Mutating an antibody Fv against a DUF1540 domain-containing protein from Bacillota

Target sequence: MQVKIHIIRFLYKGEFFMTKIICGVLNCYLNKDKYCCAESIDVTGDGAQSRGATNCETFAKDKGGFKSSAKTIKEQADVSCEANTCVHNEDNKCRSQTIQIHGSSVDKSEETFCTTFRLK

Starting Fv, numbered sequentially along each chain: VH: QVHLVQSGAEVKEPGSSVTVSCKASGGTFSNYVYSWVRQAPGQGLEWMGGISLLKDKTTSAQRFQGRVTFTADESTTTVYMDLSSLRSDDTAVYYCARGSAFKILRSGLGPVNALPSWGQGTLVTVSS VL: EIVMTQSPATLSLSSGERATLSCRASRSQGDKFAWYQQKPGQAPRLLIYDVSKLATGFSARFAGSGSGTEFTLTISSLQSEDSAIYYCQQYTAKGIFTFGQGTKVEIK

Predicted complex (target, then binder):
Amino acid sequence: MQVKIHIIRFLYKGEFFMTKIICGVLNCYLNKDKYCCAESIDVTGDGAQSRGATNCETFAKDKGGFKSSAKTIKEQADVSCEANTCVHNEDNKCRSQTIQIHGSSVDKSEETFCTTFRLK
Amino acid sequence: QVHLVQSGAEVKEPGSSVTVSCKASGGTFSNYVYSWVRQAPGQGLEWMGGISLLKDKTTSAQRFQGRVTFTADESTTTVYMDLSSLRSDDTAVYYCARGSAFKILRSGLGPVNALPSWGQGTLVTVSS
Amino acid sequence: EIVMTQSPATLSLSSGERATLSCRASRSQGDKFAWYQQKPGQAPRLLIYDVSKLATGFSARFAGSGSGTEFTLTISSLQSEDSAIYYCQQYTAKGIFTFGQGTKVEIK
């Protein structure tokens, strides 16, 4: 863990770092087989003191019609994050190799949260 | 390459309301966030707010809350900005602009954190 | 609320000179930052997005850089067609755009 995190930060510091997103919010427009199809997402929660205070702002409820091209599972995505209190946050970007987003029967972004959040 | 066509110029009395329309083409209408940006003569750009079709959500800049309304008509792929209680300092060119609501690999949607597409602008003049 | 402050207000340079435009944000939004070019009588054009990515239709003479709250637009060799007003912009996750007041670039 420690060595892997250090190597990733050294090699991908800045523009090239990408994160795997495992998403339990099954009714999201962008969800396919528990993965997010977006190339980038926004996690909010400035000043969050717990995972429940974080939210996936990119969430949109799937209303029974898919209006984009066929979804493709992404290997990795760019994750922006306002939660500067999280150990994984560096300059409003997530530097974790993988994050998990959770939410059950979600109607709005405020009912989602990042379970990978860890307070500094 | 113009994907946003706005309604024509208007001259309005103080205290009245104006509706500016913006007809969108190219891409799937609901895959974009539509914003309104105005520019008073000789002044800078001022974001007024916008509408996200995927989220069924509007956002207004604080200074326009209570005076501005954003709507959309999917059947005509047209977005609208309604500004009420007009005063002389509302004289400006009103732009619609759009950016991608999300980004999927090979989607062709463009950037999500910016406004790559702009309408031609609509001059609204509020007479004294 | 984010306030974007550009400097200088006006930049007057000779053709071929290097132009440097600065933008300071009152609060960081990470890489949610863009530059726009606007010529008289025209709508703004997206020039740079995500801090440093060049938009379609612009020369590589334009380069964006910066991080945190400090951002820079550089024009490596100023051409007559670059005379315009340049606006910086930040975007929040909640869908709010904020523009700077603009920097006018003119050729002597």

All structures and outcomes here were computed, and none has been tested experimentally.

1. VH T28S+N31R was predicted to be neutral, so the starting design stayed. Neither CDR-H1 position had a steady contact beforehand, and VH S28 still had none. VH R31 hydrogen-bonded to target Y29 and lay against target F66, but those new contacts brought no clear gain.

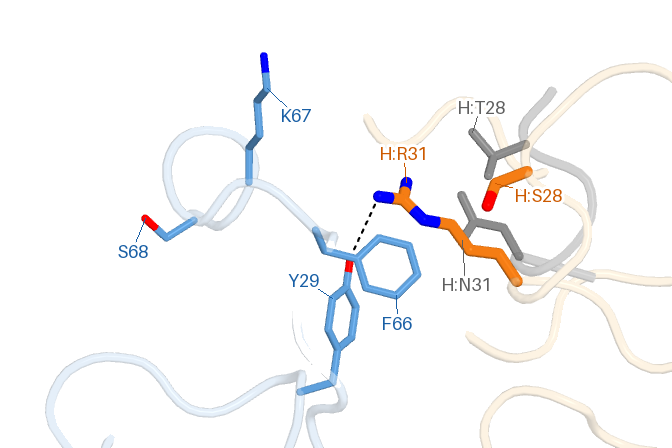
VH T28S+N31R near target Y29 and F66, with old side chains gray, new ones orange and target residues blue. Here and below, any dashes link polar atoms that lie close in one sampled model; the text goes by what most predictions agree on, which may be fewer bonds.

2. With VH S30E+K57T, predicted binding was about the same, and the pair was left out. VH position 30 had no steady partner as either residue. In CDR-H2, threonine gave up the salt bridge from VH K57 to target E57, which suggested that this charge pair was dispensable.

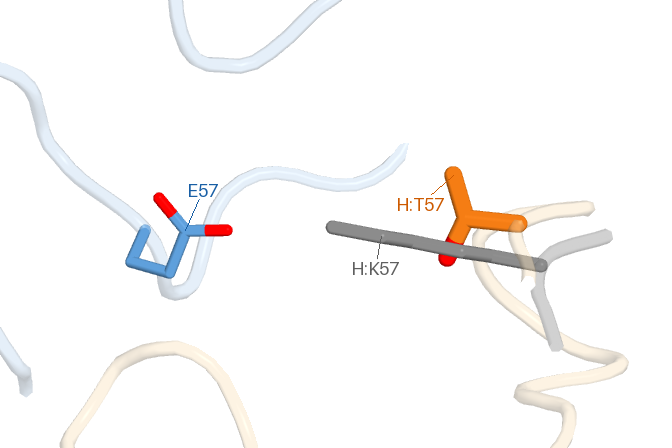
VH K57T beside target E57.

3. VH N31R+F102Y also came out neutral in the prediction and was not kept. This time VH R31 hydrogen-bonded to the backbone of target G65 while resting on target F66. In CDR-H3, tyrosine preserved the phenylalanine's packing on target Y29 and added F66, so this aromatic patch seemed to tolerate a hydroxyl.

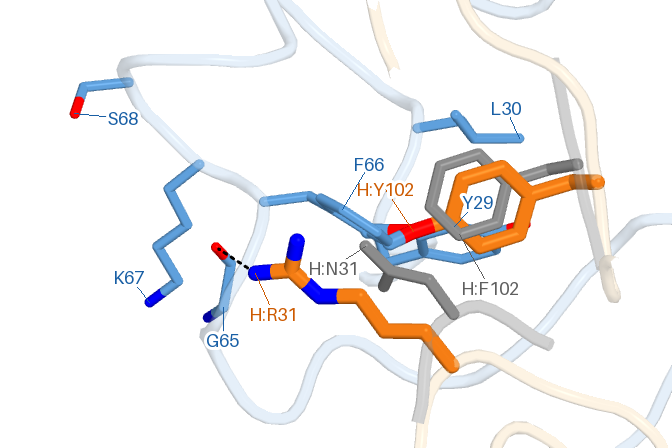
VH N31R+F102Y around target Y29, G65 and F66.

4. No real change was predicted for VH N31D+L105S, and the starting design remained. VH D31 found no steady partner. At VH 105 in CDR-H3, packing against target E39 gave way to a backbone hydrogen bond with it, while VL S28 lost its backbone bond to target N92. The leucine appeared replaceable.

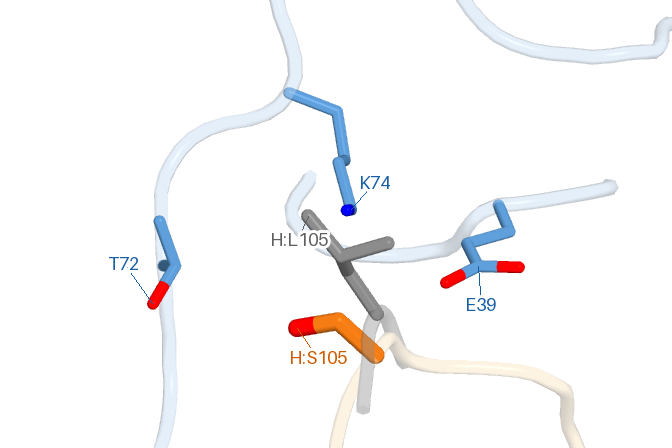
VH L105S near target E39 and K74.

5. VH F102W + VL K94D was predicted to be strongly deleterious and was rejected. VH F102 had rested on target Y29, and VL K94 in CDR-L3 on target T44, but the variant could not be placed on the target with confidence. Tryptophan may have been too bulky, or aspartate repelled by nearby acids such as target D42; both ideas were guesses.

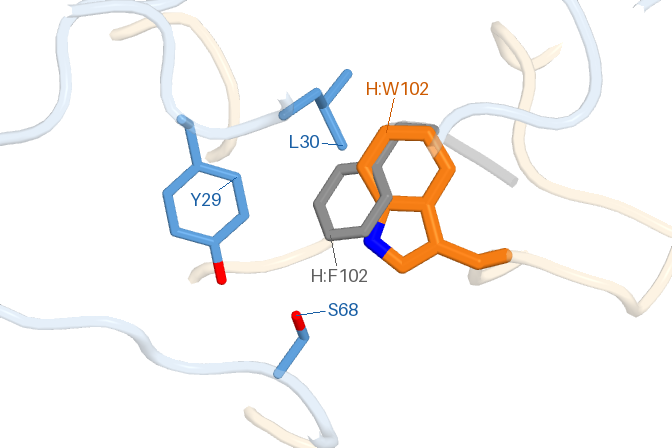
VH F102W near target Y29 and L30, with the variant laid onto the earlier design's pose.

6. VH I104L + VL A93F was predicted to bind better and became the best design so far. In CDR-L3, alanine had touched only target D42, whereas VL F93 spread across target D42, S80, C81, E82 and N92. In CDR-H3, VH L104 kept target L30 and added C37. VL S28 also changed how it hydrogen-bonded to target N92. The ring's broad coverage was a plausible explanation, since even polar residues offer carbon surface to pack against, but the two mutations were not separated.

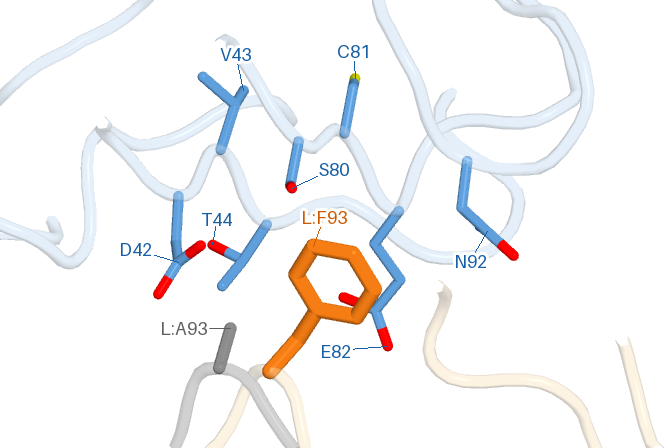
VL A93F against target D42, S80, C81, E82 and N92.

7. For VH R106F + VL F93I, the prediction was much worse binding, so candidate 6 stayed. VL I93 covered most of the ring's patch but missed target N92, and VL R27 lost its salt bridge to target D46. VH 106 was marginal either way, grazing target A70 as arginine and target E39 and T72 as phenylalanine. These modest changes did not fully explain so large a drop.

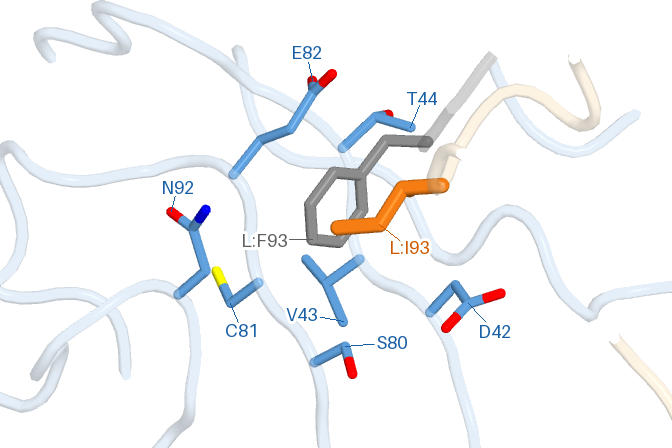
VL F93I among target D42, S80, E82 and N92.

8. VH L53Q+L105F + VL R27Y was predicted to be neutral and was set aside. VH F105 packed on target E39 and K74, as leucine had. VH Q53 lost a backbone hydrogen bond to target K63, VL Y27 gave up the salt bridge to target D46, and VH K55 lost its bond to target S109. Apparently none of these was essential.

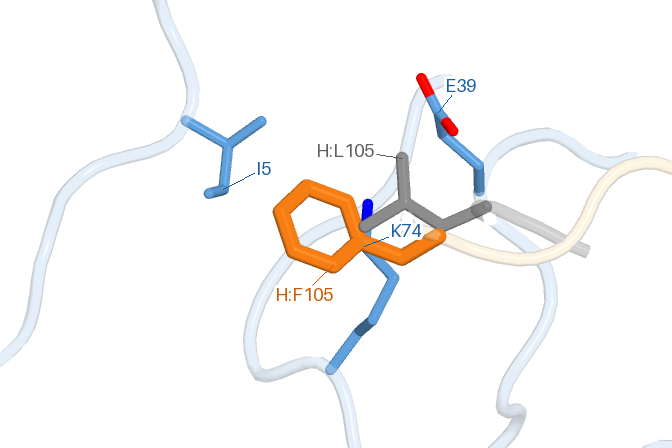
VH L105F beside target E39 and K74.

9. Predicted binding worsened with VH F102D + VL G30Q+F93N, which was discarded. VH D102 only brushed target Y29 and F66, where the ring had packed. VL N93 kept target D42 and E82 and hydrogen-bonded to the target V43 backbone, but lost the rest of its patch. VL Q30 in CDR-L1 gained a bond to the target D91 backbone and packing on target K93. The new polar contacts probably could not make up for removing both rings.

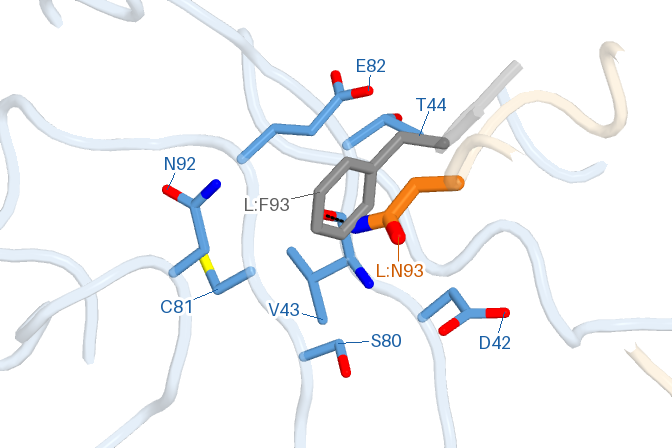
VL F93N near target D42, V43 and E82.

10. VL K32T+F93M was predicted to be highly deleterious and went no further. It removed both the CDR-L1 lysine that paired with target D42 and the ring that packed on the same residue. The modelled complex was too uncertain for new contacts to be read, though disturbing both partners of target D42 was a possible cause.

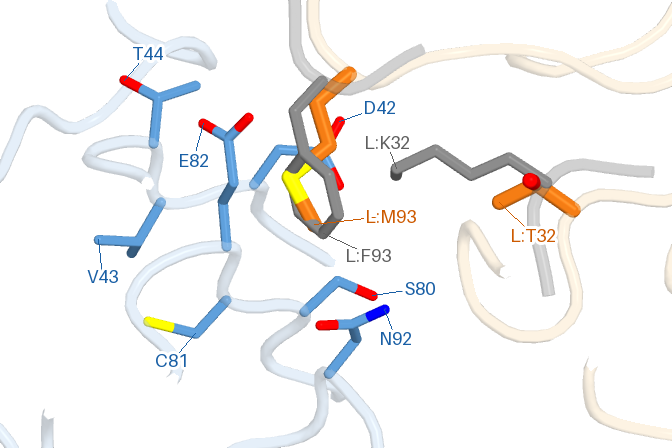
VL K32T+F93M around target D42, S80 and E82.

11. VH L54V + VL F93Y was predicted to bind worse, leaving candidate 6 in place. In CDR-H2, leucine had packed on target Y29 and A60, while the shorter valine only skimmed target A60 and K63. VL Y93 retained most of its patch and hydrogen-bonded to target S80, though it missed N92. The lost reach at VH 54 looked the likelier cost.

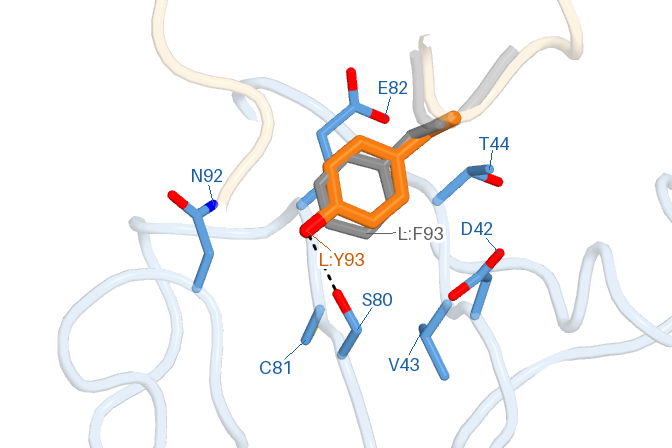
VL F93Y against target D42, S80 and E82.

12. VH N31Y+L105P+R106I was predicted to be beneficial and took over as the best design so far. The mutated residues themselves did little: VH Y31 grazed target G65 and F66, while VH P105 and I106 just reached target A70, and the leucine's packing on target E39 and K74 was gone. However, VH K103 gained hydrogen bonds to target Y29 and S40. Proline restricts the backbone and may have settled CDR-H3 into a useful shape, although no mutation could be credited alone.

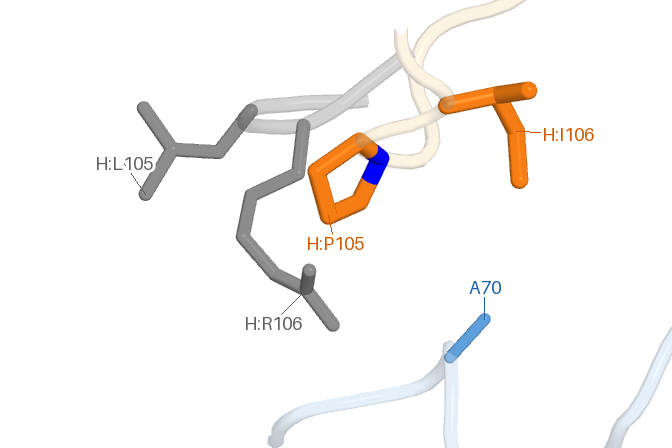
VH L105P+R106I near target A70, with the old binder laid onto the new pose.

13. The prediction for VH Y31L+D56T + VL K32R was deleterious, so candidate 12 was retained. VL R32 still paired with target D42, and VH L31 packed on target Y29. VH T56 reduced a salt bridge with target K63 to a hydrogen bond. Its neighbors loosened too: VH L54 lost target A60, and VH K55 lost its bonds to the target F59 backbone and S109. A weakened CDR-H2 may have outweighed the extra packing that VH F102 gained.

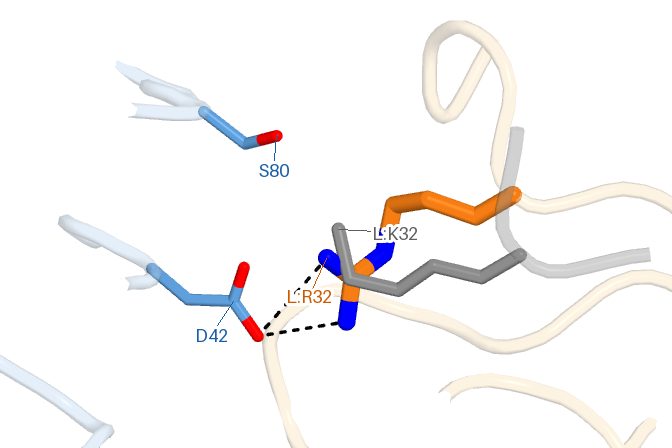
VL K32R beside target D42 and S80.

14. Better binding was predicted for VH K57R + VL A55D+Y91R, making it the best design so far. VL Y91 in CDR-L3 had lacked a steady contact, but arginine joined VL K32 in pairing with target D42. VH 57 switched its salt bridge from target E110 to E57, and VL 55 in CDR-L2 stayed without a steady partner. VL G30 gained a backbone bond to target N92, while VH K103 lost its bonds to target S40. The added positive charge at target D42 was an appealing explanation, but was never isolated.

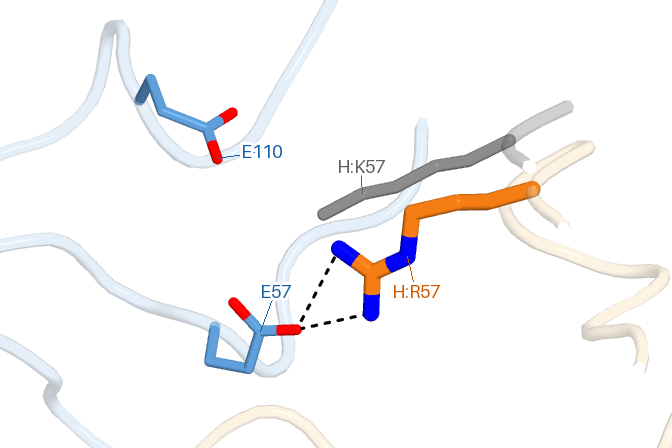
VH K57R with target E57 and E110.

15. VH Y31E+L53M + VL K32R was predicted to be deleterious and was dropped. VH Y31, by now packed on target F66, became a glutamate hydrogen-bonded to target Y29, and VH F102 lost F66 as well. VH 53 remained at the fringe of target K63, and VL R32 kept the target D42 salt bridge. Uncovering F66 could have been the cost, though VL K32R had now appeared in two weaker candidates.

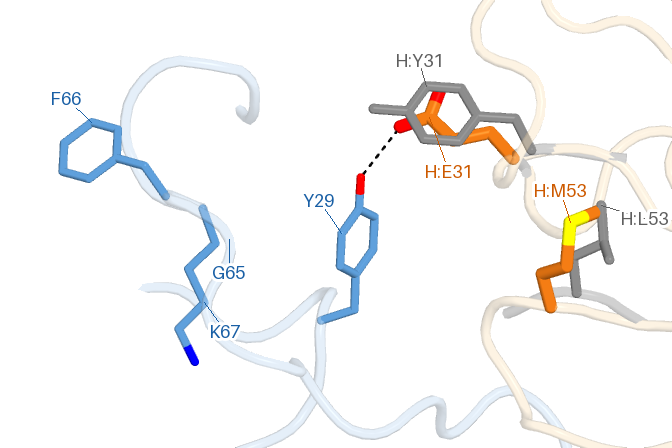
VH Y31E+L53M near target Y29 and F66.

16. VH L104I+P105S + VL F93A, which undid both mutations of candidate 6, was predicted to bind worse and was not adopted. VH I104 still packed on target L30 and F66 and added C37, and VH S105 swapped packing on target E39 for a hydrogen bond. VL A93 shrank back to target D42 alone. That again pointed to the ring, although losing the proline might also have mattered.

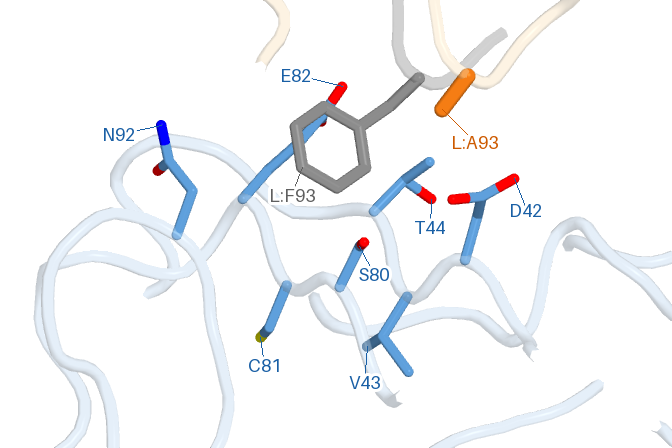
VL F93A beside target D42, S80, C81, E82 and N92.

17. VH L104Y+I106Y + VL F93Y was predicted to be neutral, so candidate 14 stayed. VH Y104 kept target F66 but left L30, which VH F102 picked up, and VH Y106 had no steady contact. VL Y93 again covered most of the phenylalanine's patch and hydrogen-bonded to target S80. Its apparent tolerance here supported VH L54V as the problem in candidate 11.

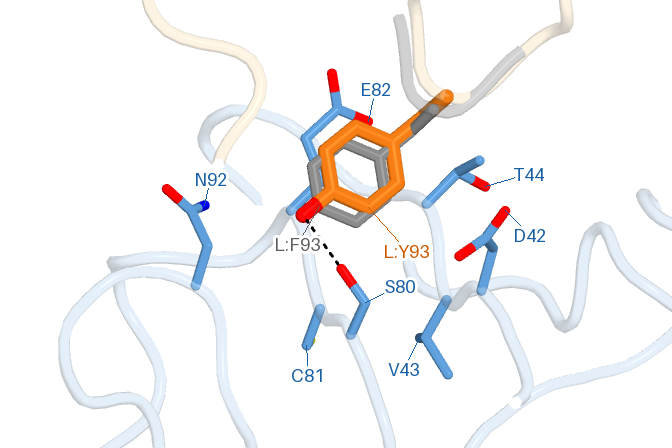
VL F93Y near target D42, S80, C81 and E82.

Candidate 14 was the overall best, with a confidently modelled interface and much better predicted binding than the start. It carried VH N31Y+K57R+I104L+L105P+R106I and VL A55D+Y91R+A93F.

Final sequence: VH: QVHLVQSGAEVKEPGSSVTVSCKASGGTFSYYVYSWVRQAPGQGLEWMGGISLLKDRTTSAQRFQGRVTFTADESTTTVYMDLSSLRSDDTAVYYCARGSAFKLPISGLGPVNALPSWGQGTLVTVSS VL: EIVMTQSPATLSLSSGERATLSCRASRSQGDKFAWYQQKPGQAPRLLIYDVSKLDTGFSARFAGSGSGTEFTLTISSLQSEDSAIYYCQQRTFKGIFTFGQGTKVEIK

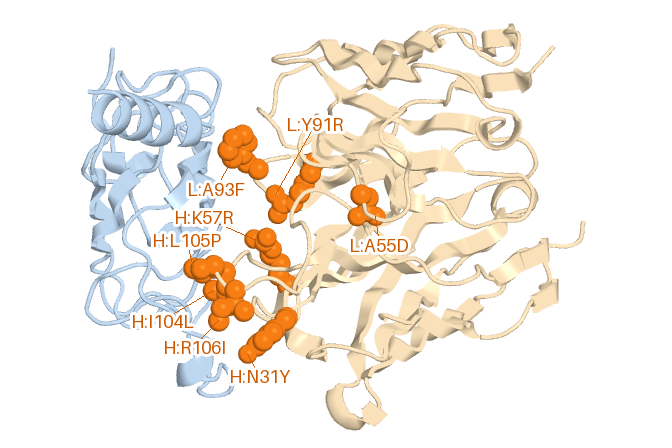
The whole final complex, with the target pale blue, the binder pale orange and side chains that differ from the start as orange spheres.

As for what this target wants, the predictions favored covering two surfaces with large side chains. The strand face around target D42, S80 and E82 suited phenylalanine at VL 93, with tyrosine apparently tolerated, and positive charges at VL K32 and R91 to meet D42. The loop patch of target Y29, L30, A60 and F66 suited phenylalanine or tyrosine at VH 102, leucine at VH 54, a hydrophobic residue at VH 104 and tyrosine at VH 31.

Around those surfaces, the favored design kept VH K55 bonded to the target E57 and F59 backbone, VH D56 paired with target K63, and VH K103 backbone-bonded to target E39 ahead of VH P105. The salt bridges from VH 57 and VL 27 seemed more negotiable.

The predictions argued against non-aromatic residues at VL 93, aspartate at VH 102, shortening VH L54, replacing VL K32, and the pair VH F102W + VL K94D. Because every candidate combined mutations, these preferences were inferred from patterns, and extra contacts alone did not guarantee better predicted binding.